The starting design is an antibody Fv that rests against a largely helical target, a protein listed only as "DNA, complete genome". All structures and binding effects described here are computed predictions, not measurements.

Target: MNWLKGTAAAVGLMVSCVAVADSAAQVELMDNLHQRMLDALQASSVDQVTEVFGDLDRYRPGIRSSANETCFKAYEALGWVLSDLVVQADMEDPLPELKGHQKDYEQKRLACKAGA

Starting design: VH: QVQLPESGPRLVKPSETLSLTCSVSGESINQYNYYWTWIRQHPGKGLEWIGNIRDEGYSYYSPSLKTRLTISIDTSKNQFYLRLNSATAADTAVYYCARNRLNFGTGKPTIGTIDVWGQGTTVTVSS VL: DIVMTQSPLSLPVTPGEPASISCRSSQSLLGKKLLSSLDWYLQKPGQSPQLLIYLISNRASGVPDRFSGSGSGTYFTLKISRVEAEDVGVYYCMQNWELPYTFGQGTKVEIK

Predicted starting complex, target first:
Amino acid sequence: MNWLKGTAAAVGLMVSCVAVADSAAQVELMDNLHQRMLDALQASSVDQVTEVFGDLDRYRPGIRSSANETCFKAYEALGWVLSDLVVQADMEDPLPELKGHQKDYEQKRLACKAGA
Amino acid sequence: QVQLPESGPRLVKPSETLSLTCSVSGESINQYNYYWTWIRQHPGKGLEWIGNIRDEGYSYYSPSLKTRLTISIDTSKNQFYLRLNSATAADTAVYYCARNRLNFGTGKPTIGTIDVWGQGTTVTVSS
Amino acid sequence: DIVMTQSPLSLPVTPGEPASISCRSSQSLLGKKLLSSLDWYLQKPGQSPQLLIYLISNRASGVPDRFSGSGSGTYFTLKISRVEAEDVGVYYCMQNWELPYTFGQGTKVEIK
């Protein structure tokens, strides 16, 4: 499912409210950020990469304030994965830390989702 | 403000290990948006990138030093380290710890830009 | 390793005059890389180096607009539109296109 066109504006407004609300919405937000980064890298768009990280930072206080430690840990792990993906895009050889960070994120994401 | 003071012995005997510590203050060292870097400057000469580290177990080294070099990180102490084995007079230099910016939240993102430098510490390798 | 070559190595200037420093790479820094290319650093007398320009043309925070960077491929230029006394020091280009990152030899700018 692609939510990017209309969803980007709605997600911005919804994130201001939803980041305080529940785990299912927080997982959906993380999945959206992850897919937007993949799309940005496929498009080789520095502007889109910048926008994803800007939103990652902008949403962080709301995720932290939810008092859901499990989902906040998943959110921080997502940051490591997104950073690795950008670094990997500029490398020919596999980035060694990417697989470990992806595994860590997926485990934490599933834990966050399970608490929904 | 972020500061990166270097510390360690200023005189090292040939064949011994050169060991330095960078103590990061003003922010957590455990962040996905920075690499922590060692750079040296030989007397009267230019700058040489030595290597960097972002996360435990993931370090990148200059090929010319790789066989003698270890860079490590301790997030609980907010420090990262340089060990250079089998020191020679050629290793005499000013050593800087530094921060490579990956920061995407403000300004334009980069992978290899050094935005903060320590004050530097002179290490002399001599009998 | 990519070799970075600066010209000139010594640049005496008169305050108020323009200055230009070139940096040439042994291989092209042009391609699909998003966030890697060429930075400029200034090391003032007795100080650590400091970031001046990143990604060819972006001024670091607090850097005056008299500094500008340009270039592509193998040839890059730093310009100072009107040199001031506090601009003295050694200017280094650095490529972060591939590891190991490498610096030019430096250009010493000094008052004539």
């Amino acid at each position: 499912m692609n939510w990017l066109k209309g969803t980007a504006a709605a997600v911005g407004l919804m994130v201001s409210c939803v980041a305080v609300a529940d785990s299912a919405a927080q997982v959906e937000l993380m999945d959206n950020l992850h897919q937007r980064m993949l799309d940005a890298l496929q498009a080789s768009s520095v502007d889109q990469v910048t926008e994803v990280f800007g939103d990652l930072d902008r949403y962080r206080p709301g995720i932290r304030s939810s008092a859901n430690e499990t989902c906040f840990k998943a959110y921080e792990a997502l940051g490591w994965v997104l950073s690795d993906l950008v670094v990997q895009a500029d490398m020919e050889d596999p980035l060694p830390e990417l697989k470990g960070h992806q595994k860590d994120y997926e485990q934490k994401r599933l834990a966050c989702k399970a608490g929904a | 403000q972020v500061q990166l003071p270097e510390s360690g012995p200023r005189l090292v005997k040939p064949s011994e290990t050169l060991s330095l510590t960078c103590s990061v203050s003003g922010e957590s060292i455990n962040q996905y948006n920075y690499y922590w870097t060692w750079i040296r400057q030989h007397p009267g000469k230019g700058l040489e990138w030595i290597g960097n580290i972002r996360d435990e177990g993931y370090s990148y080294y200059s090929p010319s030093l790789k066989t003698r070099l270890t860079i490590s990180i301790d997030t609980s102490k907010n420090q990262f380290y340089l060990r250079l084995n089998s020191a020679t007079a050629a290793d005499t230099a000013v050593y800087y710890c530094a921060r490579n910016r990956l920061n995407f939240g403000t300004g334009k993102p980069t992978i290899g830009t050094i935005d903060v430098w320590g004050q530097g510490t002179t290490v002399t390798v001599s009998s | 390793d990519i070799v970075m070559t600066q010209s000139p190595l010594s640049l005496p200037v008169t305050p108020g005059e323009p200055a230009s420093i070139s940096c040439r790479s042994s291989q092209s820094l042009l391609g699909k890389k998003l966030l890697s290319s060429l930075d400029w650093y200034l090391q003032k007398p007795g100080q650590s180096p400091q970031l001046l320009i990143y990604l060819i043309s972006n001024r670091a925070s607090g850097v005056p607009d008299r500094f500008s960077g340009s270039g592509s491929g193998t040839y890059f230029t730093l310009k100072i539109s009107r040199v001031e006394a506090e601009d003295v020091g050694v200017y280094y280009c650095m490529q972060n296109w591939e590891l190991p990152y490498t610096f030019g030899q430096g250009t010493k700018v000094e008052i004539k």

Numbering is sequential along each chain. Binder residues are marked heavy or light, and unmarked residues belong to the target. Heavy Tyr32 lies against Phe53, Leu56 and Trp80, while heavy Arg54 forms salt bridges with Asp84 and Glu97. CDR-H3 covers a hydrophobic surface including Val46, Val86 and Val87, and CDR-L1 hydrogen-bonds to Asp90. Each mutant is made from, and compared with, the parent sequence, meaning the best design so far.

The first mutant changes heavy asparagine 30, which grazes Trp80, to arginine, and heavy glutamate 56, which has no stable contact, to serine. The predicted effect on binding is unfavorable. Heavy Arg30 finds no partner, heavy Ser56 only brushes Trp80 and His101, and heavy Asp55 loses its hydrogen bond to His101. In this background, the pair seems to cost more than it adds.

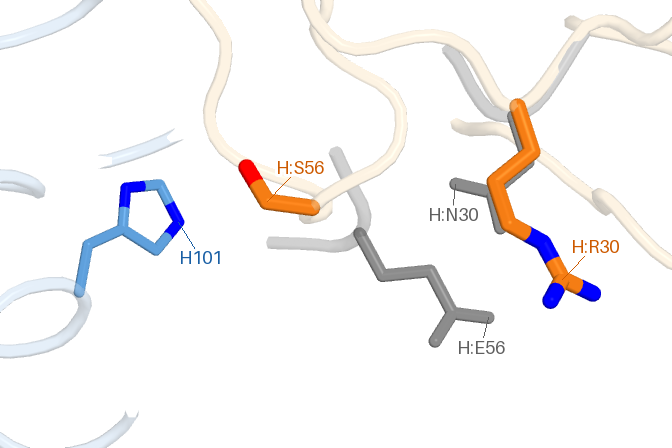
Heavy asparagine 30 to arginine and glutamate 56 to serine, overlaid on the mutant pose, with old side chains gray, new ones orange and target His101 blue. The close-ups each come from a single predicted structure, whose polar contacts are dashed; some don't hold up in repeat predictions, and the text doesn't count them.

Next, heavy tyrosine 58, which rests on Pro96 and Glu97, becomes asparagine, and light leucine 35, which contacts Val46, Val86 and Asp90, becomes lysine. This mutant is expected to bind far less avidly than the parent sequence. No reliable pose emerges, but removing an aromatic ring while putting a charge against two valines plausibly weakens both sites.

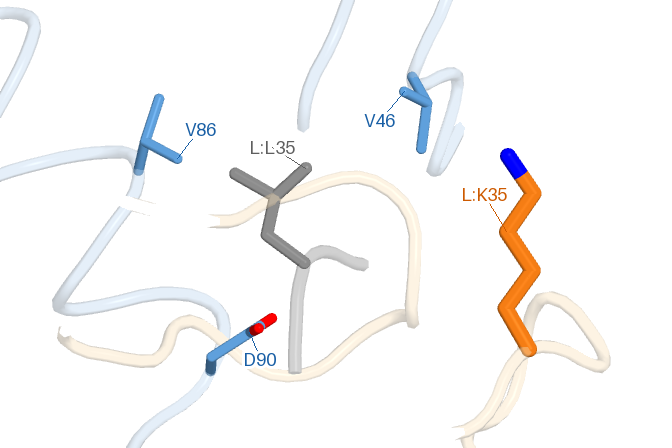
Light leucine 35 to lysine, laid onto the parent pose beside Val46, Val86 and Asp90.

Heavy arginine 54 to methionine is combined with heavy tyrosine 58 to alanine and light leucine 34 to valine. The arginine pairs with Asp84 and Glu97, the tyrosine meets Pro96 and Glu97, and the leucine contacts Ser44, Val46 and Asp90. The combination is predicted to lower affinity greatly. Its pose is uncertain, although methionine cannot supply the charge that the acidic pair probably favors.

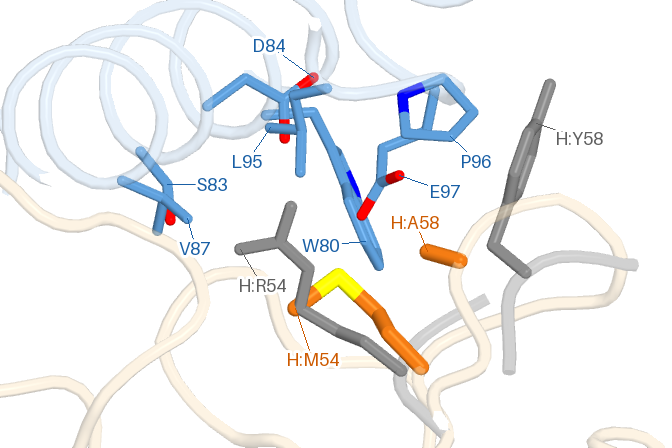
Heavy arginine 54 to methionine and tyrosine 58 to alanine on the parent pose, near Trp80, Asp84, Pro96 and Glu97.

Another mutant changes heavy asparagine 30 to arginine, heavy glycine 107 to aspartate and heavy proline 109 to isoleucine. The asparagine grazes Trp80, the glycine has no stable partner, and the proline sits on Val46 and Thr50. Computed affinity improves, and this becomes the parent sequence. Heavy Ile109 reaches Val46, Val49 and Val86, heavy Arg30 lies against Trp80, and heavy Asp107 skims Val46. A branched hydrocarbon should suit the valine cluster, although its contribution is not isolated.

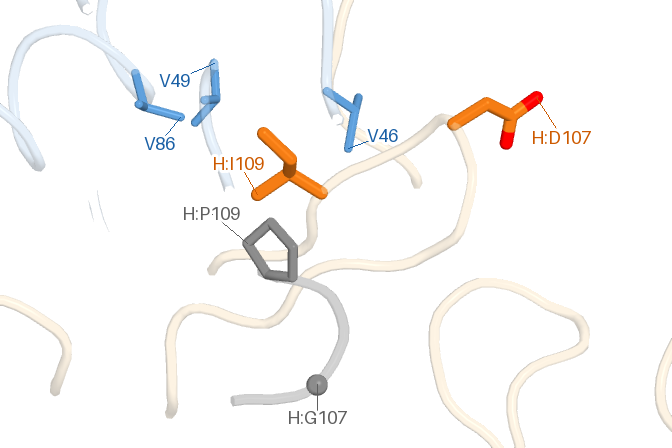
Heavy proline 109 to isoleucine and glycine 107 to aspartate, overlaid on the mutant pose with Val46, Val49 and Val86.

Heavy glutamine 31, in marginal contact with Trp80, then becomes tyrosine, and the unengaged heavy glutamate 56 becomes serine. Modelled binding appears enhanced, and both substitutions are carried forward. Heavy Tyr31 hydrogen-bonds to Asp57, while heavy Ser56 meets Trp80 and hydrogen-bonds to His101. Heavy Arg30 leaves Trp80 for salt bridges with Glu69 and Glu76. Both substitutions of the first mutant are now present, which suggests that their value depends on the surrounding sequence.

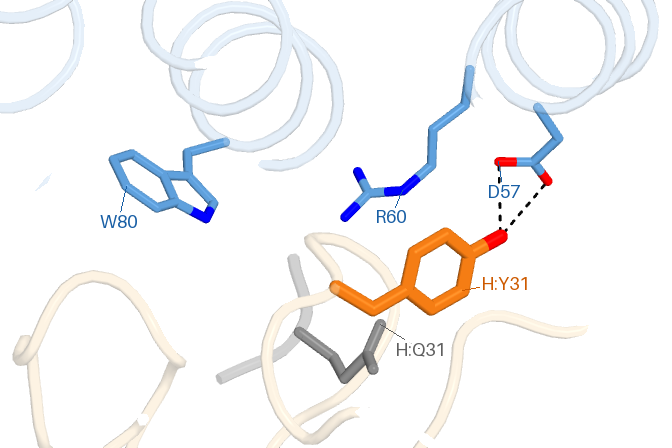
Heavy glutamine 31 to tyrosine, with Asp57, Arg60 and Trp80.

Heavy isoleucine 111, which touches Val87, is changed to arginine, together with light tryptophan 97, which has no lasting contact, to leucine. This mutant ranks higher for predicted binding and becomes the parent sequence. Heavy Arg111 still touches Val87, and light Leu97 remains unengaged. The benefit may be indirect: light Lys32 gains a salt bridge to Glu92 and a backbone hydrogen bond to Asp90, while heavy Tyr35 replaces heavy Arg54 in bonding to Ser83.

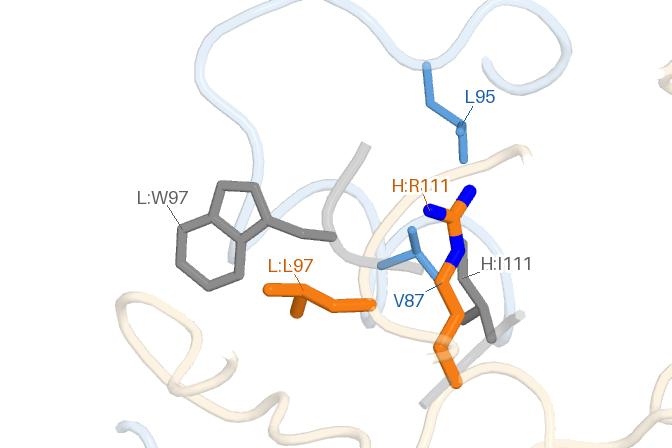
Heavy isoleucine 111 to arginine and light tryptophan 97 to leucine, with Val87 and Leu95.

Heavy arginine 101 to leucine is paired with light leucine 34 to tyrosine. The arginine has no stable target contact, whereas light Leu34 touches Ser44 and bonds to Asp90 through its backbone. The computed verdict is unfavorable. Light Tyr34 spreads across Leu41, Val46, Val49 and Val86, yet heavy Tyr35 loses its bond to Ser83. Heavy Leu101 makes no steady contact, so any cost there is presumably indirect, perhaps through loop shape.

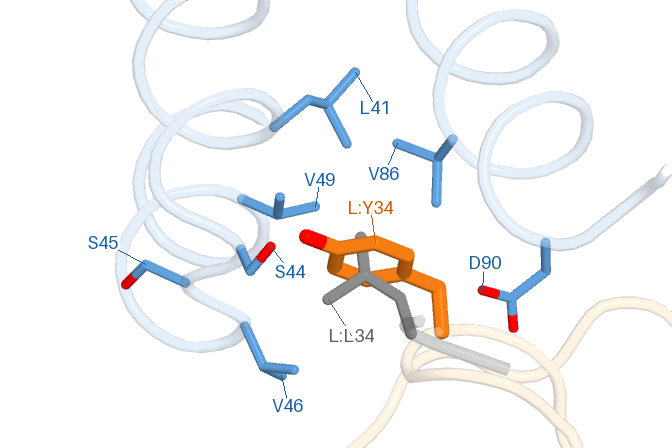
Light leucine 34 to tyrosine among Leu41, Ser44, Val46, Val49, Val86 and Asp90.

Heavy lysine 108, which skims Val46, becomes valine, and light serine 61, which brushes Gly6 and Thr7, becomes glycine. The mutant is expected to bind less avidly. Heavy Val108 grazes Thr50 and light Gly61 disengages. Neighboring CDR-H3 residues gain contacts with Thr50, while heavy Tyr35 again releases Ser83. These mixed changes do not clearly explain the result.

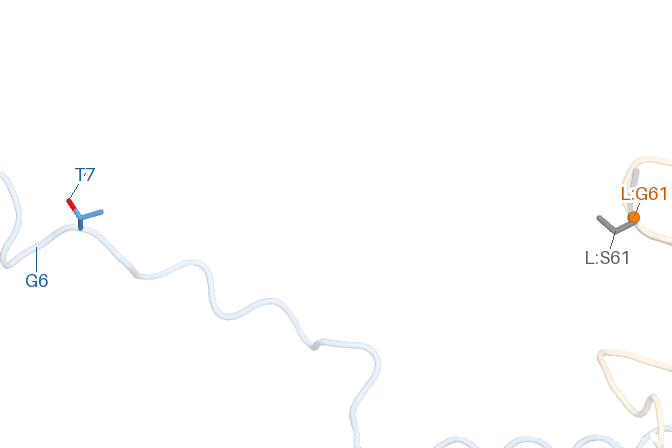
Light serine 61 to glycine, beside Gly6 and Thr7.

Heavy serine 56, which engages Trp80 and His101, is changed to proline, alongside heavy aspartate 115, without a target partner, to glycine. The pair is predicted to be strongly affinity-lowering. Neither new residue holds a contact, and heavy Arg30 and heavy Tyr35 lose hydrogen bonds. Proline lacks a hydroxyl and restricts the backbone, which may disturb CDR-H2, while glycine could loosen CDR-H3.

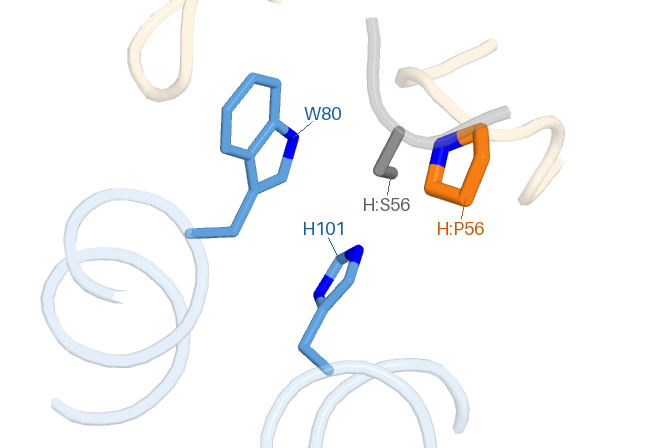
Heavy serine 56 to proline, with Trp80 and His101.

Heavy tyrosine 32 to valine accompanies light lysine 33 to threonine. The tyrosine nestles against Phe53, Leu56 and Gly79 and hydrogen-bonds to Asp57, and the lysine contacts Ala89 and Asp90. Computed affinity falls sharply. The mutant cannot be placed with confidence, but valine is probably too short for the tyrosine's site and has no hydroxyl for Asp57.

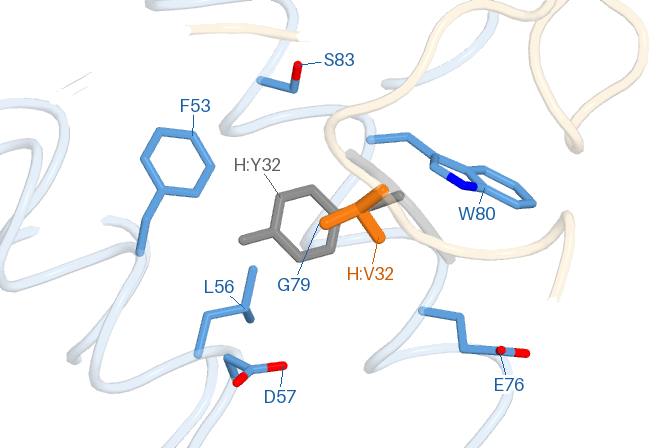
Heavy tyrosine 32 to valine, near Phe53, Leu56, Asp57 and Gly79.

Heavy tyrosine 35, bonded to Ser83, becomes serine, while light leucine 34, contacting Ser44 and Asp90, becomes tyrosine. Modelled binding appears greatly diminished. The pose shifts, heavy Ser35 has no stable partner, light Tyr34 meets only Val46, and heavy Arg30 loses Glu76. Serine retains a hydroxyl but probably lacks the reach to use it.

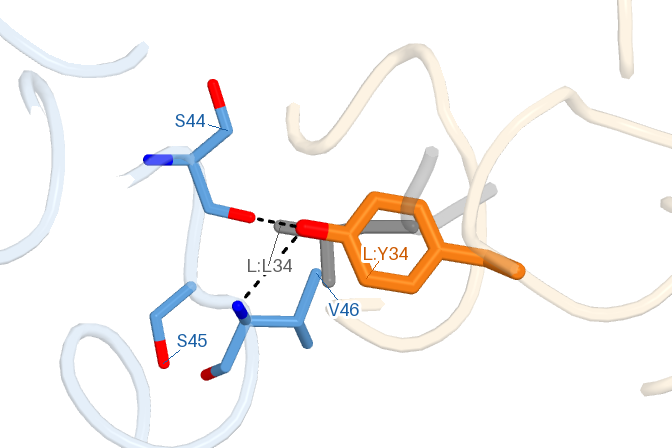
Light leucine 34 to tyrosine, overlaid on the mutant pose with Ser44, Ser45 and Val46.

Heavy tyrosine 31, which rests on and bonds to Asp57, is changed to glutamate, and light glycine 31, which grazes Asp90, to arginine. The mutant ranks below the parent sequence for predicted binding. Heavy Glu31 trades Asp57 for a salt bridge with Arg60. Light Arg31 still only grazes Asp90, while light Lys32 and light Lys33 lose their backbone bonds to it. The new ion pair apparently fails to repay these losses.

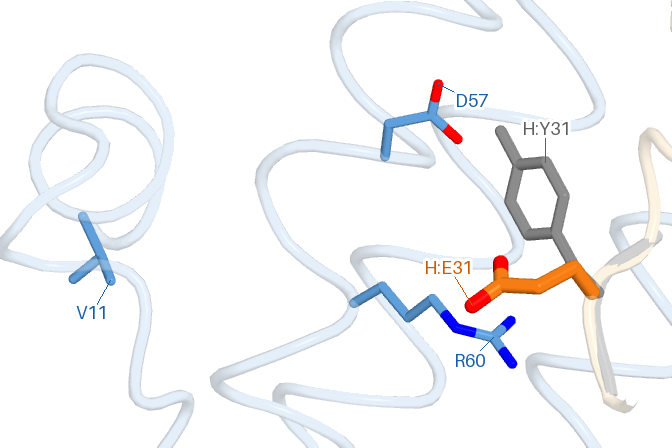
Heavy tyrosine 31 to glutamate, with Val11, Asp57 and Arg60.

Heavy serine 56 to tyrosine and heavy phenylalanine 104 to arginine replace residues that engage Trp80 and His101, and Phe53, respectively. The predicted effect is highly unfavorable. The binder adopts a different pose, with heavy Tyr56 against Glu76, Gly79 and Trp80 and heavy Arg104 paired with Asp47. Added bulk at one site and charge at the other may be incompatible with the earlier arrangement.

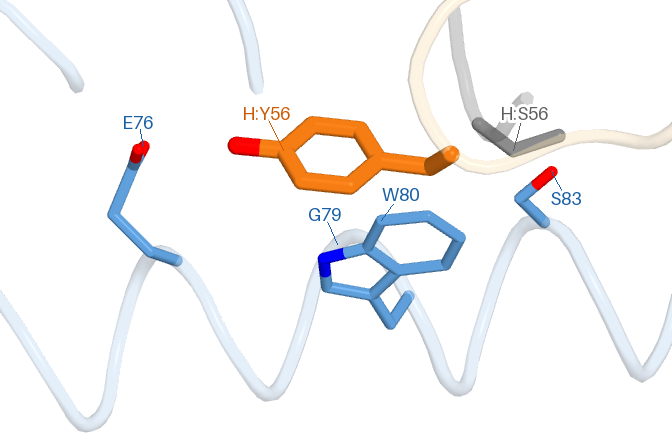
Heavy serine 56 to tyrosine, overlaid on the mutant pose with Glu76, Gly79, Trp80 and Ser83.

Heavy phenylalanine 104, lying on Phe53, becomes leucine, and heavy lysine 108, skimming Val46, becomes methionine. The mutant is expected to bind far less avidly. Heavy Leu104 keeps Phe53 and heavy Met108 covers Val46 and Val49, but the pose shifts, separating heavy Leu102 from Phe53 and Ser83, and heavy Tyr35 from Ser83. The extra hydrophobic contact seems to come at the expense of the wider fit.

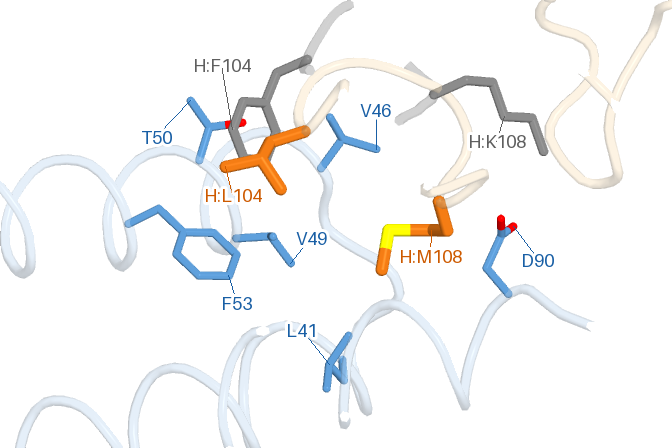
Heavy phenylalanine 104 to leucine and lysine 108 to methionine, near Val46, Val49, Thr50 and Phe53.

Heavy tyrosine 60, without a stable contact in the parent sequence, is changed to leucine, and light leucine 34, contacting Ser44 and Asp90, to asparagine. The pair is predicted to lower affinity greatly. No dependable pose is found, leaving the cause open, although a polar amide may be poorly suited to the nearby valines.

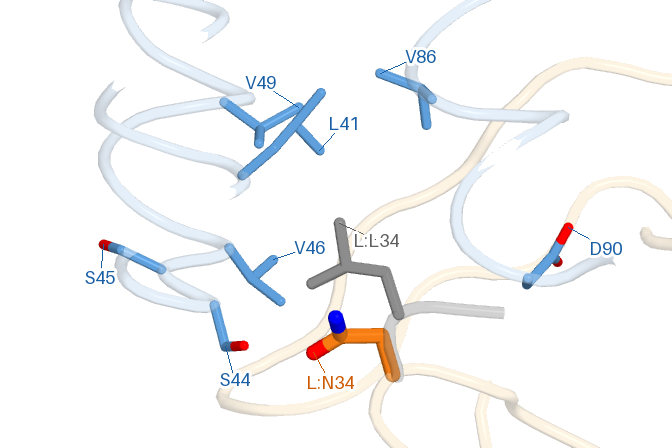
Light leucine 34 to asparagine, near Ser44, Val46, Val49, Val86 and Asp90.

The best design is therefore the sixth mutant, predicted to bind far better than the starting design. It carries heavy Arg30, Tyr31, Ser56, Asp107, Ile109 and Arg111, together with light Leu97. Its confidently modelled interface also places the light framework against the target's Trp3 and Leu4, contacts that no substitution tests directly.

Final design: VH: QVQLPESGPRLVKPSETLSLTCSVSGESIRYYNYYWTWIRQHPGKGLEWIGNIRDSGYSYYSPSLKTRLTISIDTSKNQFYLRLNSATAADTAVYYCARNRLNFGTDKITRGTIDVWGQGTTVTVSS VL: DIVMTQSPLSLPVTPGEPASISCRSSQSLLGKKLLSSLDWYLQKPGQSPQLLIYLISNRASGVPDRFSGSGSGTYFTLKISRVEAEDVGVYYCMQNLELPYTFGQGTKVEIK

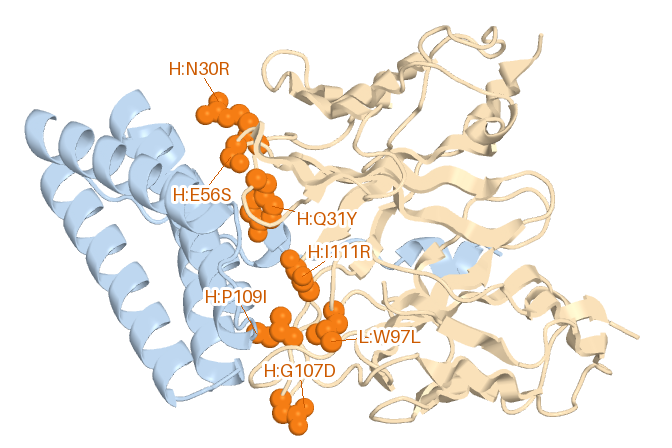
The final complex, with the target pale blue, the binder pale orange and side chains that differ from the start as orange spheres.

The predictions favor a binder that complements this target's acidic residues while fitting its hydrophobic patches. Arginines at heavy 30 and 54 serve Glu69 and Glu76, and Asp84 and Glu97, respectively. Light Lys32 pairs with Glu92, and the backbone of light 32 to 35 holds Asp90. Tyrosines at heavy 31, 32 and 35 supply the reach and hydrogen bonds for Asp57 and Ser83, while a small polar residue at heavy 56 suits Trp80 and His101. Nonpolar packing is favored from heavy Tyr58, from heavy Leu102 and heavy Phe104 on Phe53, from heavy Ile109 on the valines, and from light Leu34 and light Leu35.

Because every mutant combines substitutions, these positional preferences remain inferences. The predictions disfavor shortening the interface tyrosines, neutralizing heavy Arg54, placing proline or a bulky ring at heavy 56, and introducing charge at heavy 104 or light 35. They also disfavor local gains in contact that shift the pose or disturb the hydrogen bonds to Ser83 and Asp90.